The target is Carboxypeptidase regulatory-like domain-containing protein.

Target sequence: MNKRIERCTMAAAMALGTLAFAGCLTTAQAAMPAVQHQGSVQYVSGGIGLDESESMKAAAKDYPLALTFAAQRDGKADYVADVAVTITDSHGKQVLRAESQGPYLLVKLPPGSYKVSATYNGKAQERAVNVQNSGTARAVFEWK

Starting binder sequence: DNSDRPYRLILWKRDKNGRNKPLKIIGDFATLEEAEAKAKSLKLKDGEFLVIQNSNDMDGPWHLKDRLKQ

Modelled complex:
Amino acid sequence: MNKRIERCTMAAAMALGTLAFAGCLTTAQAAMPAVQHQGSVQYVSGGIGLDESESMKAAAKDYPLALTFAAQRDGKADYVADVAVTITDSHGKQVLRAESQGPYLLVKLPPGSYKVSATYNGKAQERAVNVQNSGTARAVFEWK
Amino acid sequence: DNSDRPYRLILWKRDKNGRNKPLKIIGDFATLEEAEAKAKSLKLKDGEFLVIQNSNDMDGPWHLKDRLKQ
């Protein structure tokens, strides 16, 4: 038990993540999840555990787009994961498709208008976001 | 009232594909120590892990990981 609590909520929790096997240098170094790529789009997905959550919240200012996922459960909002995210540019081109690994998703995109579709437990929500030359566009998706 | 029992212990699972999913609420507790004690008493299956959230604290479930980690 103690081991599972310890390791699951750390990146090195590690009975656990396939990414931890590939990229894990130390548990402290795993505070930020690995940067991932789809084409020219860089993104980071995670935020489970205090170190990872705090690191991603601090890093959000360095990303043009920051998404947060939560769901209502028994009268309270809980952060969630396994959200299917699709981002489409103004020309209708899909620029990102990913499943969230935690409550936060940080995305580097060129300035422009985008449509973000997020699906959790089969329920889809959509938000228009505008990415500017500087600063961070932020959106919170919450499911009932 | 969530101010009475702000510490929510949640069971999560990481599947073989690396996806993390919240499975169920184990309980809501008045103190962090109670939630931690409950967490330590649980037997977990492969891939399962526990998170405690503080519903009165915008920092969320991540605080408790430090305490459990030590």

All structures and binding outcomes here are computed predictions that experiments would have to confirm.

## Design 1

How does R14W+K16P+K45Q+K69V stack up against the baseline, the starting binder? Behind it in predicted binding, with no reliable placement on the target. None of the four original residues holds a lasting contact, so the contacts do not explain the loss. Removing four positive charges may matter, as may proline's constraint on a loop.

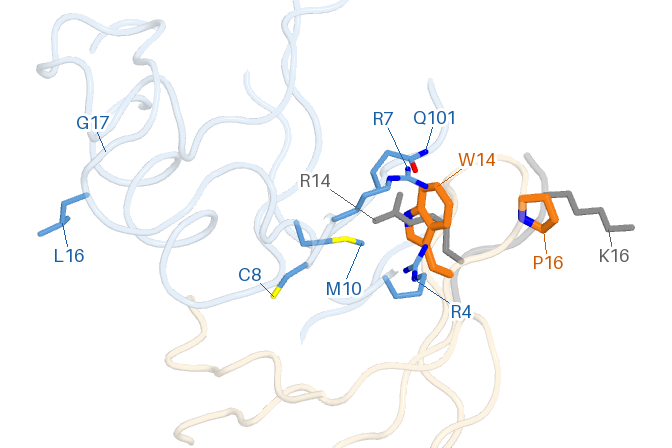
R14W+K16P near target Arg4, Arg7 and Gln101, with old side chains gray, new ones orange and target residues blue. Here and below, any dashes link polar atoms that lie close in one sampled model; only those that persist from model to model count as bonds in the text.

## Design 2

Is A39E+F49M predicted to bind tighter, looser or the same? About the same, so the baseline stays. Binder position 39, in the helix, makes no regular contact either way. In the third strand, Phe49 rests against target Ile48, which methionine only grazes. The binder shifts and its Trp62 reaches target Arg138, perhaps offsetting that loss.

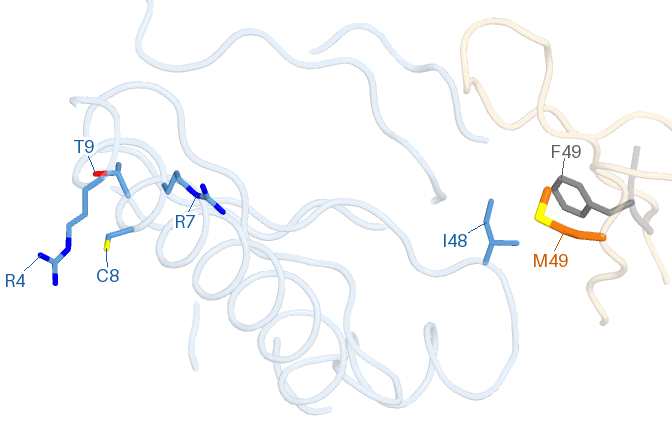
F49M with target Ile48, Arg4 and Arg7.

## Design 3

How does N2S+K65T fare against the target? Better, by prediction, and it becomes the baseline. Binder Asn2 lies against target Lys76, while Lys65 in the fourth strand brushes target Gly49 and Leu50. Neither replacement keeps a consistent contact. The binder settles differently, but the contacts leave the gain unexplained.

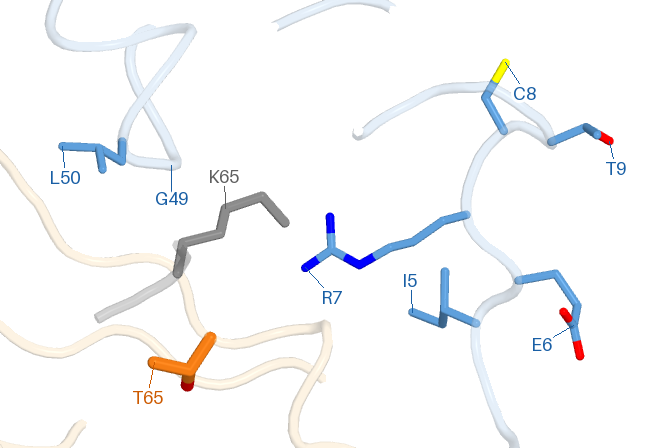
K65T with target Gly49 and Leu50.

## Design 4

Where does R8K+K69D stand against the baseline? Far behind in the prediction, without a trustworthy bound structure. Binder Arg8, in the first strand, forms a salt bridge with target Asp78, hydrogen-bonds to the backbone of target Arg73 and lies along target Lys76 despite their like charges. Lysine keeps the charge but lacks the flat guanidinium group that can serve several partners at once. That is a plausible cause, though the charge reversal at noncontacting position 69 could contribute.

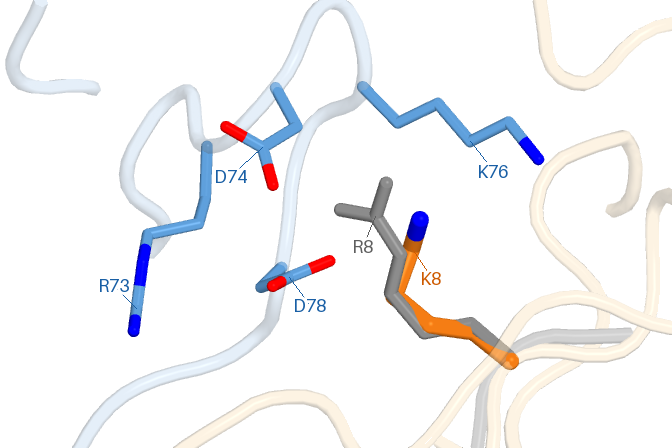
R8K laid onto the earlier pose, with target Arg73, Asp74, Lys76 and Asp78.

## Design 5

Should L44G+L64F bind tighter, looser or the same? Looser, as modelled. Binder Phe64 meets target Ile48 and Gly49 just as leucine does. Binder Gln53 and Met58 gain contacts with target Ala77, while binder Lys21 stops resting on target Asp82. Position 44 is outside the interface, but glycine there may loosen the binder's own fold.

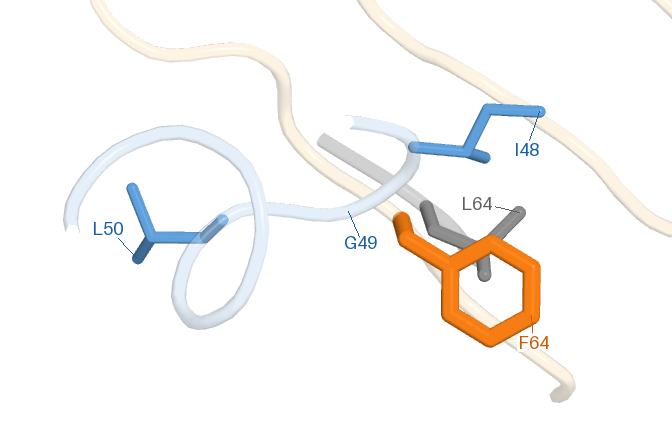
L64F with target Ile48, Gly49 and Leu50.

## Design 6

How does N20F fare? Its predicted binding is far worse, and its position on the target becomes uncertain. Binder Asn20, in the second strand, sits against target Ile48 and hydrogen-bonds to the backbone of target Gln101. Phenylalanine cannot make that side-chain bond and needs more room. This lone change suggests that the spot suits a compact polar residue, despite its hydrophobic neighbor.

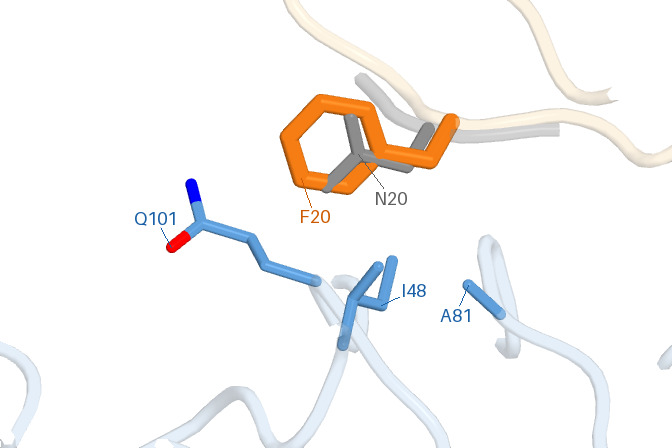
N20F with target Ile48, Ala81 and Gln101.

## Design 7

How does S55Y compare with the baseline? It is predicted to come out ahead and is carried forward. Binder Ser55, in a loop, only skims target Lys76. Tyrosine lies against target Lys76 and Ala77 and hydrogen-bonds to the Ala77 backbone and to target Asp78. A broad ring with a polar tip seems to suit this patch. As the binder shifts, its Gln53 gives up a bond to Asp78 for one to the Ala77 backbone and leans on target Tyr79.

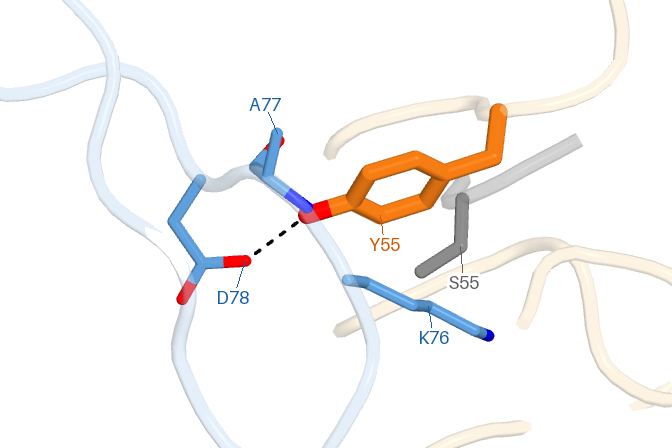
S55Y with target Lys76, Ala77 and Asp78.

## Design 8

What is the computed verdict on E33A+D66V? Tighter binding, making this the baseline. Neither binder position, in the helix or the fourth strand, holds onto the target before or after. The pose moves, and binder Arg19 comes to rest on target Asp82. Shedding two negative charges may help beside the target's acidic residues, but any benefit appears indirect.

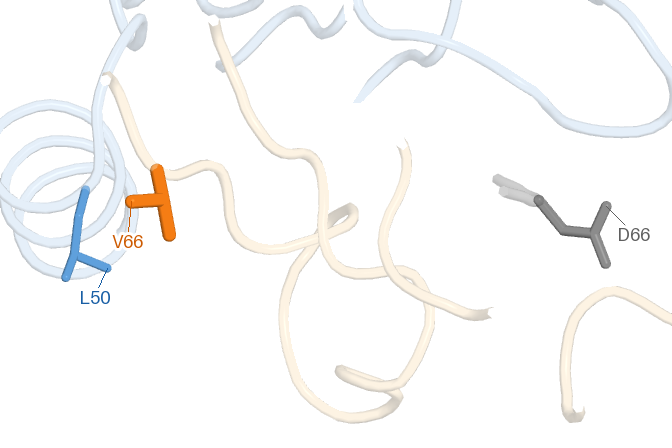
D66V near target Leu50, with the old binder laid onto the new pose.

## Design 9

How does S2D+R8E+R19D+P61D do against the target? Far worse in the prediction, which finds no convincing arrangement. In the baseline, binder Ser2 now touches target Lys76, and Pro61 grazes target Lys57 and Tyr104. Binder Arg8 pairs with target Asp78, while Arg19 pairs with target Glu99 and lies against target Asp82. Making both arginines acidic would turn attraction into repulsion, a likely cause, although no change is tested alone.

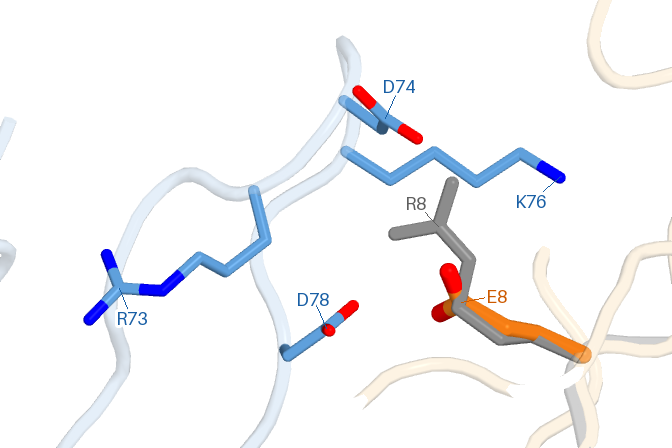
R8E laid onto the earlier pose, with target Arg73, Asp74, Lys76 and Asp78.

## Design 10

How does R5K+I10V+Q53E+D57S measure up? Far behind the baseline in modelled binding, with no dependable pose. Binder Arg5 bonds to target Lys76 through its backbone, which lysine could also do, and binder Asp57 has no lasting contact. Binder Ile10 and Gln53 both lie against target Asp78, and Gln53 hydrogen-bonds to the backbone of target Ala77 and Tyr79. Valine shortens the reach, while glutamate loses the amide donor and brings negative charge beside Asp78. Either could hurt.

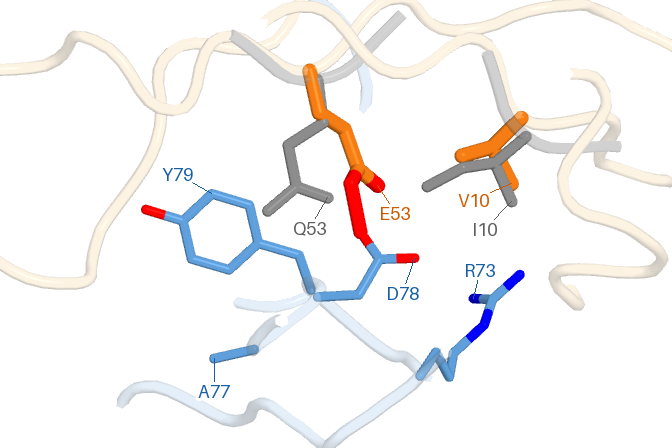
I10V+Q53E with target Arg73, Ala77, Asp78 and Tyr79.

## Design 11

Is R8E+F49D+Y55Q+R67E expected to be tighter, looser or the same? Much looser, and it cannot be placed with confidence. The binder loses Arg8's positive charge beside target Asp78 and Tyr55's ring over target Lys76 and Ala77. Acids also replace binder Phe49, which rests on target Ile48, and Arg67, which brushes it. Carboxylates are generally poor partners for a hydrophobic side chain, but the causes cannot be separated.

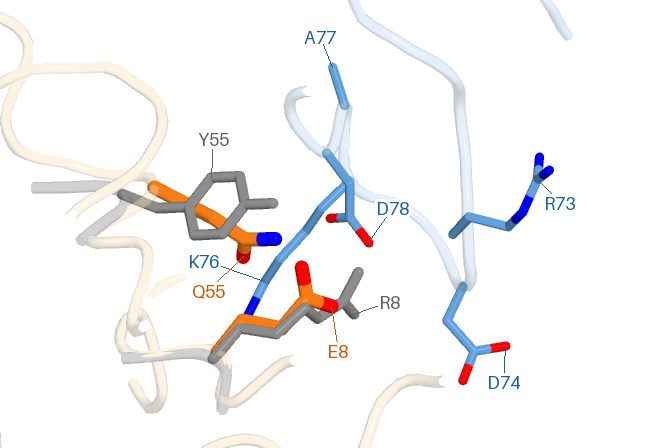
R8E+Y55Q laid onto the earlier pose, with target Arg73, Lys76, Ala77 and Asp78.

## Design 12

How does I10R+L64W fare? Far worse, according to the prediction. Binder Arg10 keeps isoleucine's contact with target Asp78, adding a salt bridge to it and a hydrogen bond to the backbone of target Tyr79. Binder Trp64 meets target Leu50, as leucine does in the baseline. However, binder Arg19 loses its contact with target Asp82, and binder Pro22 with target Val80. The larger side chains may unseat the second strand at a cost the new bonds cannot repay.

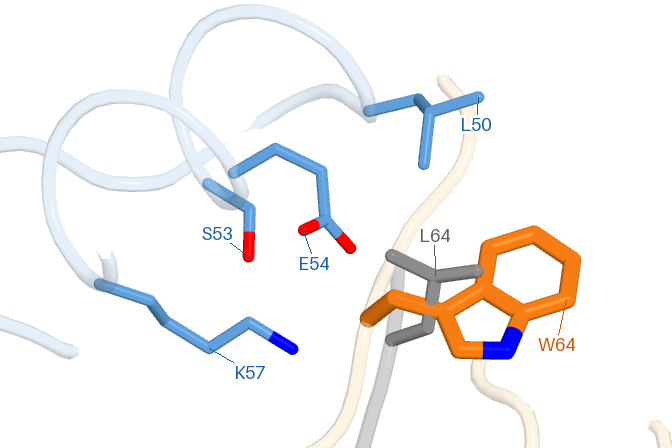
L64W with target Leu50, Ser53, Glu54 and Lys57.

## Design 13

How does I25T+Y55E stack up against the baseline? It is predicted to fall far behind. Binder Ile25 covers target Arg73 and Asp74, whereas threonine reaches only Arg73, though with a hydrogen bond. Binder Glu55 still touches target Lys76 but loses tyrosine's interactions with target Ala77 and Asp78, and may repel the latter. Binder Gln53 regains its bond to Asp78, but binder Arg8 loses its bond to the Asp74 backbone, and binder Pro22 leaves target Val80.

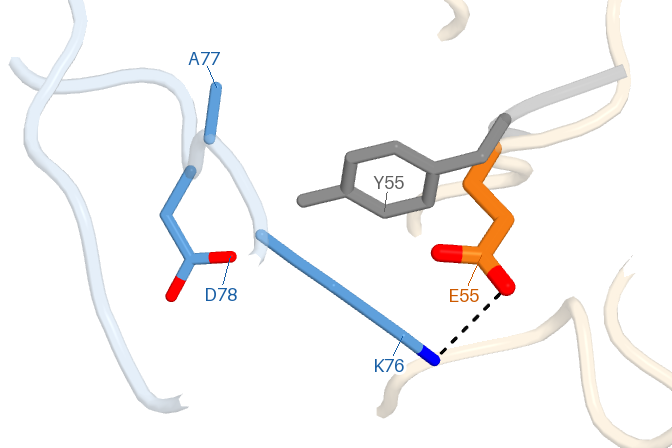
Y55E with target Lys76, Ala77 and Asp78.

## Design 14

Does P22G+W62Y come out tighter, looser or the same? Much looser, by computation. Binder Pro22 nestles against target Val80, while glycine merely skims target Arg73. Binder Trp62 spans target Tyr79 and Tyr104, but tyrosine keeps only Tyr79. Both changes shrink the contact surface, and glycine may also make the second strand too flexible.

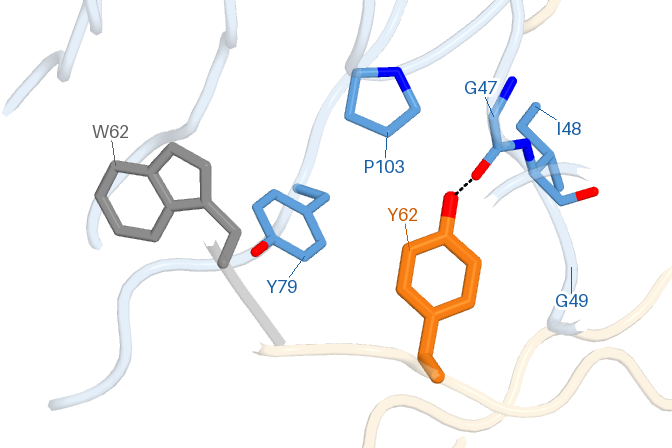
W62Y with target Ile48, Tyr79 and Pro103, the old binder laid onto the new pose.

## Design 15

How does L23D+W62R+L64H+L68Y fare against the target? Better in predicted binding, so all four changes are kept. Binder Asp23 gains a backbone hydrogen bond with target Arg73, where leucine has no regular contact. Binder Arg62 gives up tryptophan's contacts with target Tyr79 and Tyr104 and only brushes target Glu54 and Lys57. Binder His64 stays against target Leu50, and position 68 remains unengaged.

Binder Pro61 gains a backbone bond to Tyr79, and binder Lys21 swaps its salt bridge with target Asp82 for a hydrogen bond to target Asn121. Better backbone pairing may explain the gain, though no single change can be credited. Trp62 is evidently dispensable in this combination.

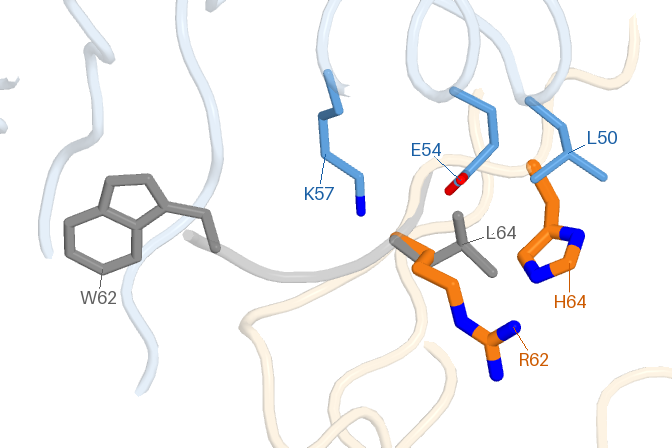
W62R+L64H with target Leu50, Glu54 and Lys57, the old binder laid onto the new pose.

## Design 16

Where does Y55G stand against the baseline? Behind it, as predicted binding goes. Glycine keeps none of binder Tyr55's contacts with target Lys76, Ala77 and Asp78. Binder Gln53 again bonds to Asp78, apparently without making up the difference, and binder Lys21 loses target Asn121. Together with S55Y, this isolated change supports a real contribution from tyrosine in the models.

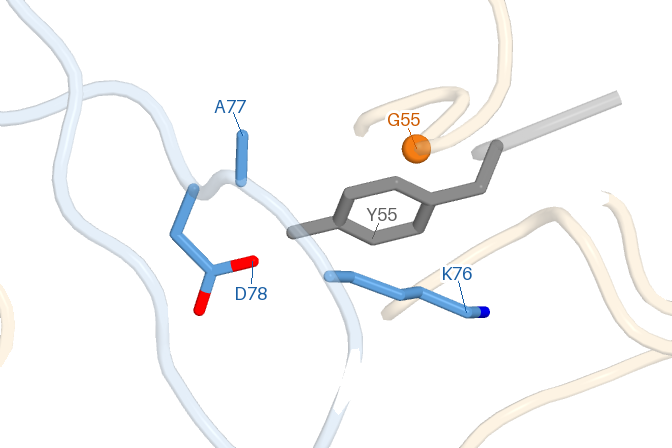
Y55G with target Lys76, Ala77 and Asp78.

## What the predictions favor

Design 15 is the best overall, carrying N2S+L23D+E33A+S55Y+W62R+L64H+K65T+D66V+L68Y. It is predicted to bind far better than the start, with a confidently modelled interface.

Final binder sequence: DSSDRPYRLILWKRDKNGRNKPDKIIGDFATLAEAEAKAKSLKLKDGEFLVIQNYNDMDGPRHHTVRYKQ

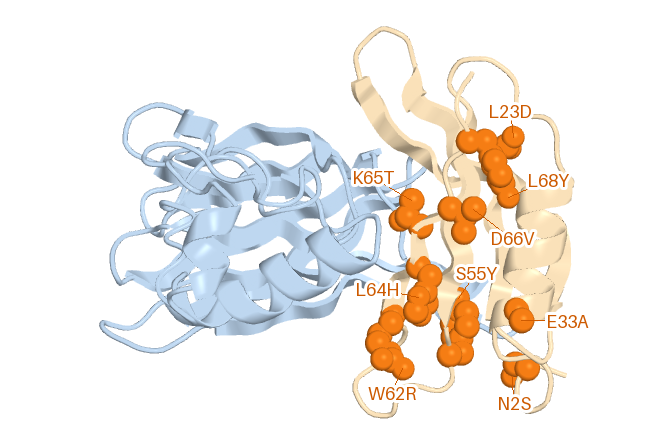
The final complex, with the target pale blue, the binder pale orange and side chains that differ from the start as orange spheres.

Along target Arg73 to Tyr79, the predictions favor side chains that combine close contact with hydrogen bonding: binder Tyr55, Arg8 and Gln53. Binder Ile10 and Ile25 add nonpolar cover, and Asp28 pairs with target Lys76. Beside target Ile48 and Gln101, compact, polar binder Asn20 is preferred. Positions 55 and 20 have the clearest evidence, since only they are changed alone.

The final model also sets binder Trp12, Phe49 and Pro22 against the hydrophobic surface around target Ile48 and Val80, and binder Arg19 against target Asp82 and Glu99. Binder His63 lies against target Gly49, Tyr79 and Pro103 and pairs backbones with target Leu50, while binder Thr65 bonds to the Gly49 backbone.

The predictions argue against phenylalanine at binder position 20 and glycine at 55. More tentatively, because the changes come in groups, they disfavor acids at 8, 19, 53 and 55, lysine at 8, glycine at 22, and large aromatic rings at 64.